# Fitting a two-helix minibinder to a PIN family toxin

The target, a PIN family toxin component of a toxin-antitoxin system from Burkholderiales, poses a problem of mixed chemistry. Its site sets tryptophan and aliphatic side chains among polar groups and positive charges. A binder must cover the greasy parts while leaving the polar ones with partners to replace the water they lose.

Target sequence: MRLVLDTNVVISALVWGGVPYQLLQAAAAGTVDLYTSPVLLDELRGVLARPHLAQRLMGQQRSVEQAVEFYAKLCRSVEPLHTPRTVPNDPDDDHVVATAIEAQAHLIVSGDKHLLQLKDSISIPVLKAQDALLRIGGGDQDRDLSP

Starting 70-residue binder: NEEKEKLKKEIIALMMQIAHAKYTLRQLERDLKEAKSEMDIEDIREFMEFAKDEMEDAKEMLEEAKKKLQ

Predicted structure:
């Protein structure tokens, strides 16, 4: 299953953990495939460099670069040929959609109201992190033997 | 039975998610008090909204799981 996480989901995972971090754990276990792009990684780096977030990473003994590299290593990178204007008033959300289209992603994970409202406008479902985690855990009967 | 055991595990996970969201909100409230720029304030408020939404979703799922366990 191929996922693209919006930047705020990734930040939440890296800085506070919780449900967003469990999506990163699923990628590390090989349960899902995470996709990103150079423009999304640049956005992530720029936001994590903000003082309140960089300070929390330093409390974890991690630099901004180390956090971005950790996430990048969990992901496969694609580069969209162009970024269409799909999400009004949010060019960063356009990069998420363009990355998901290029990756042929099965899900976009976001809590952003603008992305969640696009469900009928794009063929790729947009789910909140909790709903995505449930779909990963309950979607395949063959995996019950993982026991 | 196996279905009830799955529900018990789900309930525990949801309780932990709610507790974690509460912890995150307390950290963000502290960050908000120390924020120096409007960009940081807006950023912190957006993450607080994120954590609140995740907490409320987990609470709804917790109540449904508890009902199924009965």
């Amino acid at each position: 299953m191929r996922l693209v996480l919006d930047t705020n989901v990734v930040i939440s995972a890296l800085v506070w953990g919780g449900v967003p971090y469990q999506l990163l754990q699923a990628a590390a276990a090989g349960t899902v495939d995470l996709y990103t792009s150079p423009v999304l990684l640049d956005e992530l780096r720029g936001v994590l460099a903000r003082p309140h977030l960089a300070q929390r990473l330093m409390g974890q003994q991690r630099s901004v670069e180390q956090a971005v590299e950790f996430y990048a290593k969990l992901c496969r990178s694609v580069e969209p040929l162009h970024t269409p204007r799909t999400v009004p008033n949010d060019p960063d959300d356009d990069h998420v959609v363009a990355t998901a289209i290029e990756a042929q992603a099965h899900l976009i994970v976001s809590g952003d109201k603008h992305l969640l409202q696009l469900k009928d406008s794009i063929s790729i479902p947009v789910l909140k992190a909790q709903d995505a985690l449930l779909r990963i855990g309950g979607g395949d009967q063959d995996r019950d033997l993982s026991p | 039975n196996e279905e009830k055991e799955k529900l018990k595990k789900e309930i525990i996970a949801l309780m932990m998610q709610i507790a974690h969201a509460k912890y995150t909100l307390r950290q963000l409230e502290r960050d908000l008090k120390e924020a120096k720029s409007e960009m940081d304030i807006e950023d912190i408020r957006e993450f607080m909204e994120f954590a609140k939404d995740e907490m409320e979703d987990a609470k709804e799922m917790l109540e449904e799981a508890k009902k199924k366990l009965q």

Every structure and outcome here is computed, and none has been confirmed by experiment. Each round modifies the current lead, the best design so far, and is judged against it.

## Round 1: Q17H and F47L

With Q17H and F47L, predicted affinity falls. In the lead, Gln17 on helix 1 rests on the target's Val19 and hydrogen-bonds to its Gln130. Phe47 on helix 2 lies against target Asn8, Ile11, Trp16 and Leu53. Leucine may cover that patch less fully, but the variant has no reliable placement to inspect.

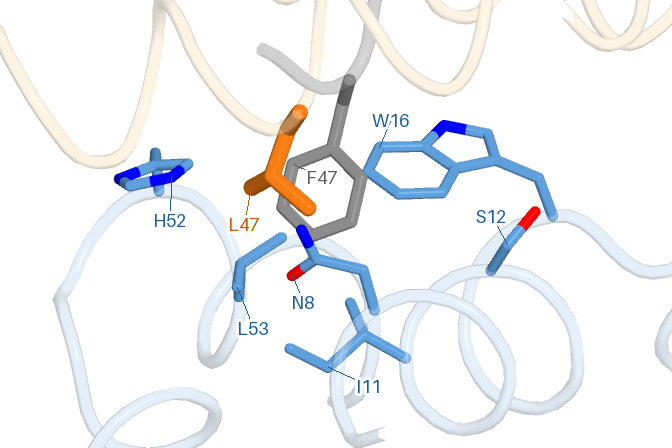
F47L beside target Asn8, Ile11, Trp16 and Leu53, with the old side chain gray, the new one orange and the target's residues blue. The close-ups each come from a single predicted structure, whose polar contacts are dashed; the text goes by what most predictions agree on, which may be fewer bonds.

## Round 2: E46L and F47H

The E46L and F47H variant is predicted to bind about as strongly as the current lead, which stays. Leu46 cannot make glutamate's hydrogen bond to target Asn8. His47 keeps a flat ring against the target's Asn8, Ile11 and Trp16, loses Leu53 and hydrogen-bonds to Ser12, so gains and losses may cancel.

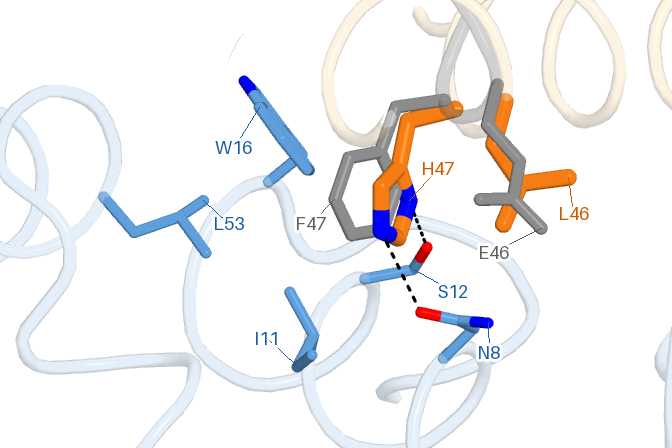
F47H and E46L near target Asn8, Ser12 and Trp16.

## Round 3: D31E and D43L

Given D31E and D43L, the variant is expected to fall short of the lead. Binder Asp31 forms a salt bridge with target Arg56, while Asp43 pairs with target Arg50 and hydrogen-bonds to its neighbor His52. Glutamate keeps the charge, whereas leucine can make neither polar bond. The new binding geometry is uncertain.

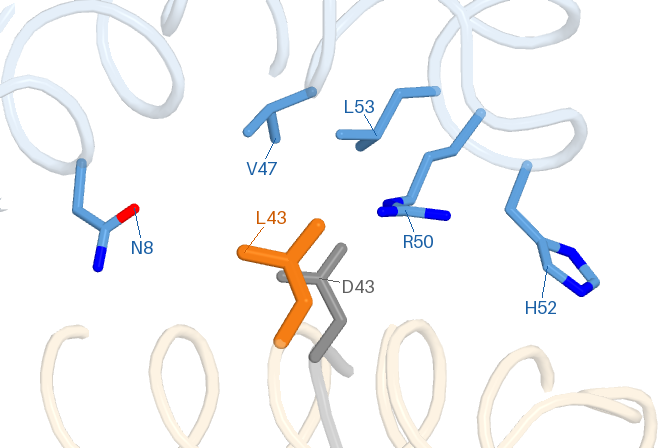
D43L near target Arg50 and His52.

## Round 4: D43E, E46P and F47M

D43E, E46P and F47M together lower predicted affinity. The binder's acid facing target Arg50 lengthens, its ring against target Trp16 disappears, and proline enters helix 2, where it cannot donate a backbone hydrogen bond. Any of these could matter, and no dependable complex emerges.

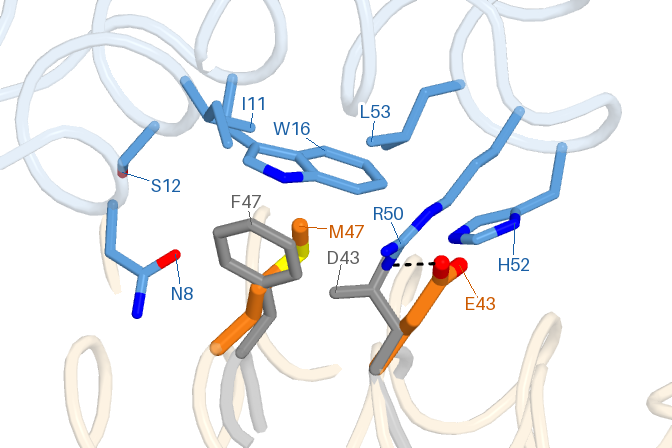
F47M and D43E near target Trp16, Arg50 and His52.

## Round 5: H20N and E46A

The H20N and E46A variant binds less strongly in the prediction. In the lead, His20 hydrogen-bonds to the backbone of target Trp16 and lies along the adjoining Gly17 and Gly18. Asparagine offers less surface, and Ala46 has no polar group for target Asn8. The variant's position remains unresolved.

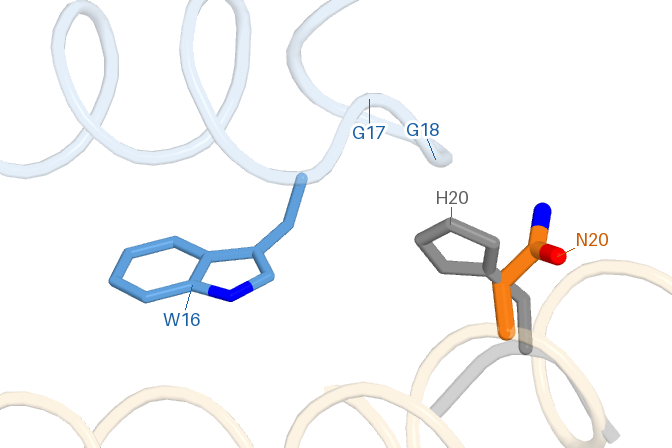
H20N beside target Trp16, Gly17 and Gly18.

## Round 6: M39Q and F50M

Given M39Q and F50M, the variant is expected to surpass the lead, and both carry forward. Gln39 lies against target Arg50, as methionine did. Met50 keeps the target's Asn8 and Val9 but gives up Gly111. A polar neighbor may suit the arginine, or a flexible chain may fit better than phenylalanine, though the contacts alone show no gain.

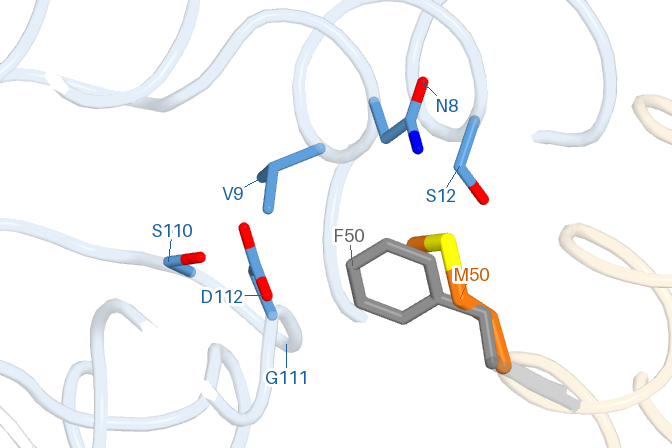
F50M near target Asn8, Val9 and Gly111.

## Round 7: K6R, E46H and M61L

With K6R, E46H and M61L, predicted affinity rises, and all three join the lead. Glu46 by now only grazes target Asn8, whereas His46 both rests against it and hydrogen-bonds to it. Leu61 preserves methionine's contacts with target Gln130 and Leu134, and position 6 makes no lasting contact either way. The histidine is a plausible contributor, but is not tested alone.

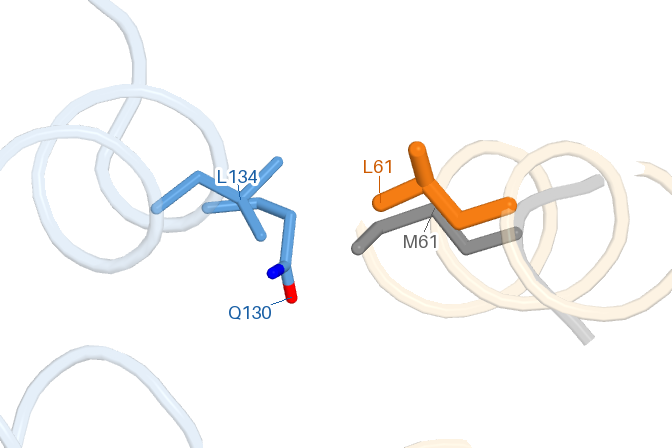
M61L beside target Gln130 and Leu134.

## Round 8: H20N and D31E

The H20N and D31E variant is predicted to bind more weakly than the lead. Asn20 loses the backbone bond to target Trp16 and scarcely reaches that stretch, although Glu31 still pairs with target Arg56. Binder Ile44 also leaves target His52, and Phe47 leaves target Asn8, suggesting a shift across the interface.

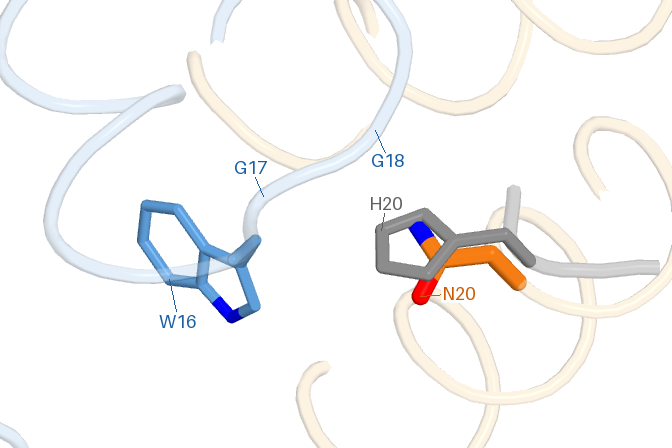
H20N near target Trp16, Gly17 and Gly18.

## Round 9: T24R and D43A

Given T24R and D43A, the variant is expected to fall far short. The binder's small Thr24, which sits against target Trp16, becomes long and cationic, while Ala43 has no acid for target Arg50 and His52. Both changes make the binder more positive near a basic surface, a possible reason why no convincing complex forms.

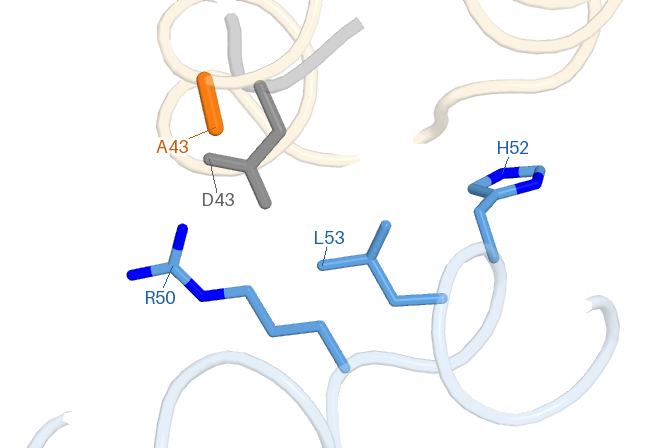
D43A near target Arg50 and His52.

## Round 10: R6Q and E54A

R6Q and E54A reduce predicted affinity. In the current lead, Glu54 touches target Val19 and hydrogen-bonds to its backbone; alanine does neither. Binder position 6 stays out of steady contact, so the loss at 54 is the likelier cause, although an indirect effect remains possible.

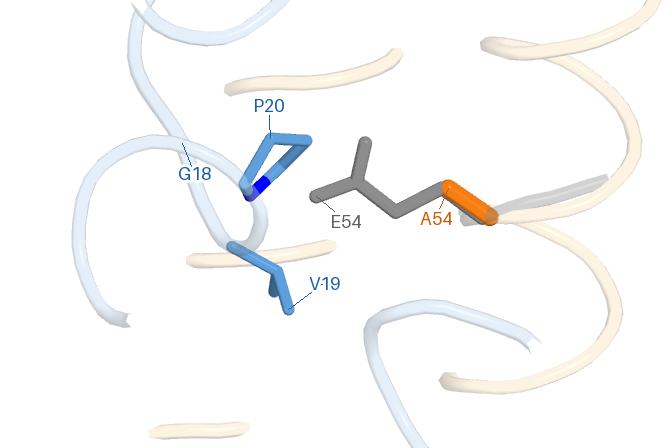
E54A near target Val19 and Pro20.

## Round 11: Q27W and D57Q

The Q27W and D57Q variant binds far less strongly in the model. Trp27 still touches target Arg56 but loses the backbone hydrogen bond. Neutral Gln57 trades a salt bridge with target Lys128 for contact with the target's Gln130 and a hydrogen bond to its Asp131. Binder Asp53 picks up the lysine and Gln17 bonds to target Gln130, while Ile44 leaves target His52. The new bonds apparently fail to compensate.

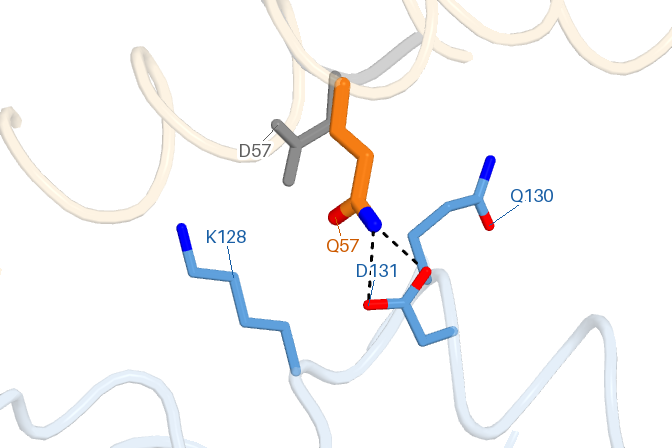
D57Q among target Lys128, Gln130 and Asp131.

## Round 12: H20L, D40Q and M50Y

Given H20L, D40Q and M50Y, binding is expected to be much weaker. Leucine cannot supply histidine's bond to the target Trp16 backbone, Gln40 removes a charge beside target His52, and tyrosine brings a bulky ring to the position facing target Asn8 and Val9. With no trustworthy structure, their effects remain speculative.

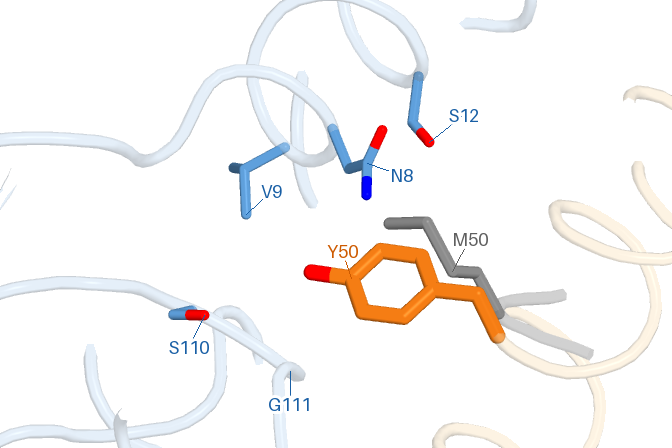
M50Y near target Asn8 and Val9.

## Round 13: Q17G, K22E and E54Y

With Q17G, K22E and E54Y, predicted affinity drops sharply. Gly17 gives up contact with target Val19, and glycine tends to destabilize helices. Tyr54 lies against target Val19 and Gln130 without glutamate's backbone bond. Binder position 22 reverses charge but has no steady target partner before or after.

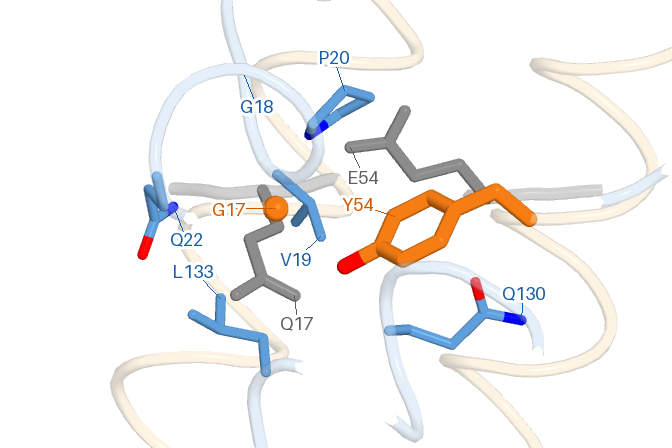
E54Y and Q17G near target Val19, Pro20 and Gln130.

## Round 14: L14Y and E54Y

The L14Y and E54Y variant is predicted to bind more strongly and becomes the lead. Tyr54 now rests on target Pro20, a favorable kind of partner for an aromatic ring, while Tyr14 just brushes target Leu134. Binder Gln17 bonds to target Gln130, His20 adds a bond to the target Gly18 backbone, and Phe47 reaches target His52. The contrast with round 13 suggests that the value of Tyr54 depends on the substitutions accompanying it.

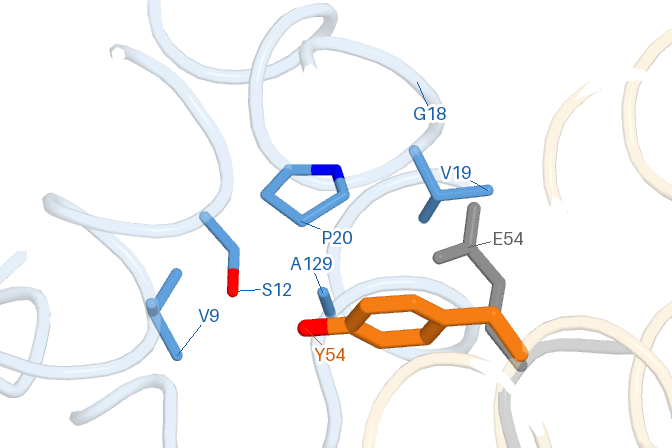
E54Y near target Val19 and Pro20.

## Round 15: L28Y, D31S and D43K

Given L28Y, D31S and D43K, the variant is expected to trail the lead badly. Tyrosine enlarges the side chain facing target Trp16, serine removes the charge paired with target Arg56, and lysine puts a like charge opposite target Arg50. Losing both salt bridges is a reasonable explanation, but the variant cannot be placed with confidence.

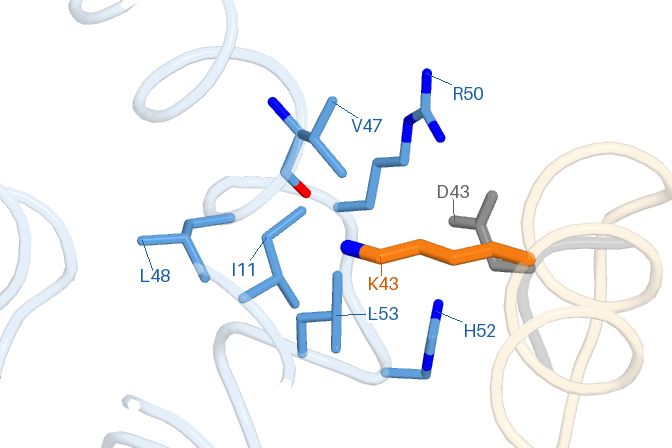
D43K near target Arg50 and His52, with the variant laid onto the earlier design's pose.

## Round 16: D31E and D40F

D31E and D40F cut predicted affinity steeply. Glu31 retains the salt bridge to target Arg56, and Phe40 still touches target His52. Elsewhere, binder Gln27 loses its backbone bond with target Arg56, Ile44 leaves target His52, and Phe47 leaves target Asn8. The larger side chains may keep their own partners while displacing their neighbors.

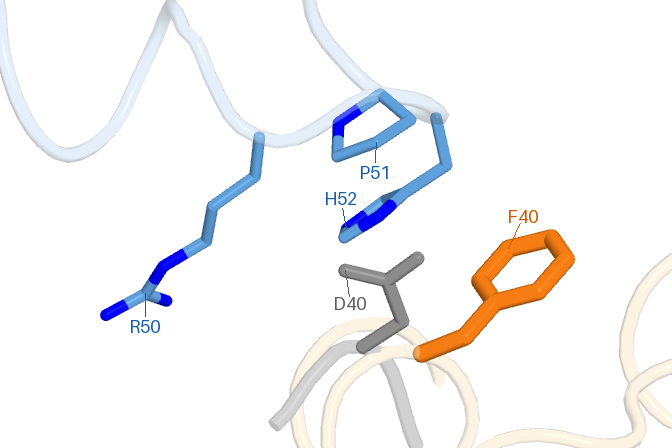
D40F beside target Arg50, Pro51 and His52.

## Round 17: F47I and K68S

The F47I and K68S variant is modelled as a much weaker binder, with no well-defined complex. Binder Lys68 has no regular target contact, whereas Phe47 spans the target's Asn8, Ile11, Trp16, His52 and Leu53. Branched isoleucine probably cannot reproduce the reach of a flat ring.

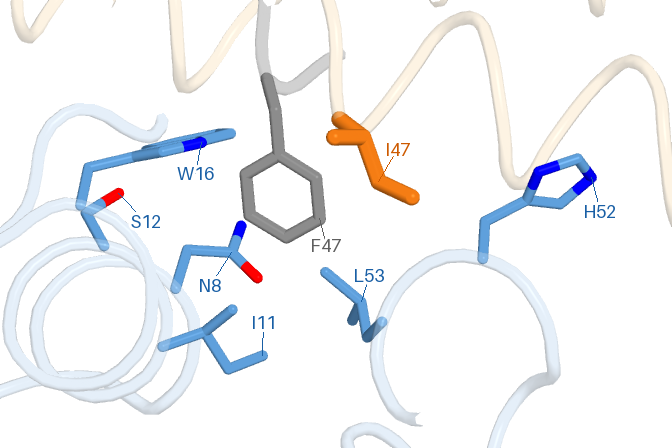
F47I among target Ile11, Trp16, His52 and Leu53.

## Round 18: Q27W and H46S

Given Q27W and H46S, the variant is expected to fall well below the lead. Trp27 adds contact with target Trp16 but again loses the backbone bond with target Arg56, and Ser46 hardly reaches target Asn8. Binder Tyr54 gains target Ala129, yet His20's bond to target Gly18 goes, as does some packing at target Arg50 and His52. Added surface seems a poor exchange for these interactions.

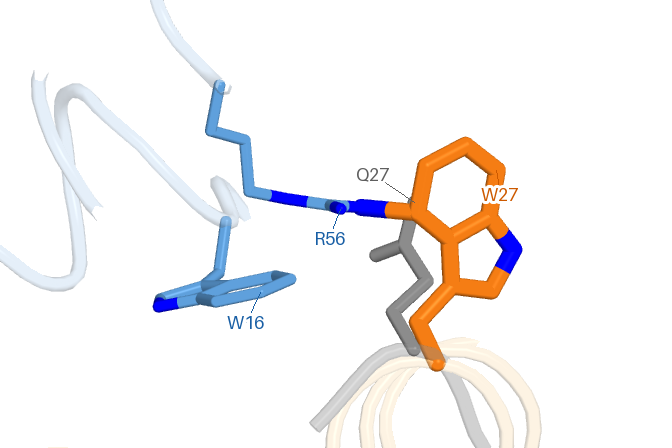
Q27W beside target Trp16 and Arg56.

## Round 19: Q27M, D43G and Y54F

With Q27M, D43G and Y54F, predicted affinity falls a long way. Met27 keeps the backbone bond with target Arg56 and adds target Trp16, while Phe54 stays on target Pro20. Gly43 loses all of aspartate's contacts, and binder Phe47 leaves target His52. Suspicion falls on position 43, though it is not isolated.

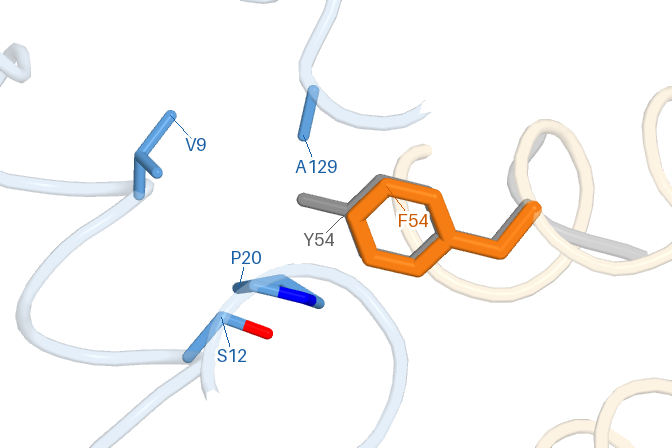
Y54F near target Pro20 and Ala129.

## The resulting design

The best design is the lead from round 14, carrying K6R, L14Y, M39Q, E46H, M50 in place of Phe50, E54Y and M61L. Its modelled interface is confident, and it is predicted to bind far better than the start.

Final sequence: NEEKERLKKEIIAYMMQIAHAKYTLRQLERDLKEAKSEQDIEDIRHFMEMAKDYMEDAKELLEEAKKKLQ

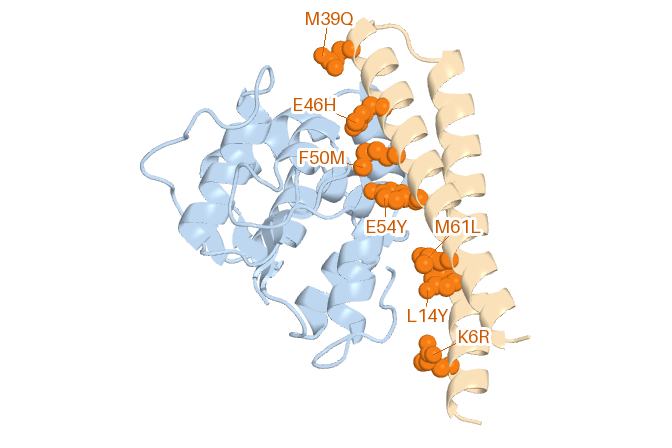
The whole final complex, with the target pale blue, the binder pale orange and side chains that differ from the start as orange spheres.

## What this target wants

The predictions favor a flat ring at binder position 47, with Thr24 and Leu28 also covering target Trp16. Phenylalanine serves, histidine appears tolerated, and every variant with a non-aromatic residue there fares worse. They also favor keeping Gln17 against target Val19, His20 along the backbone at target Trp16 and Gly18, and Gln27 against target Arg56.

Around these, the models prefer short acids facing the target's basic residues: Asp31 for Arg56, Asp57 for Lys128, and Asp43 for Arg50 and His52. Every variant that alters one of them loses ground. The improved leads add His46 and Met50 at target Asn8, Gln39 at target Arg50, Tyr54 on target Pro20 and Leu61 against target Leu134.

The predictions discourage extra bulk at binder positions 27 and 40, positive charges facing the target's arginines, and glycine or proline within the helices. Because the substitutions always come in groups, these preferences are inferences from combinations.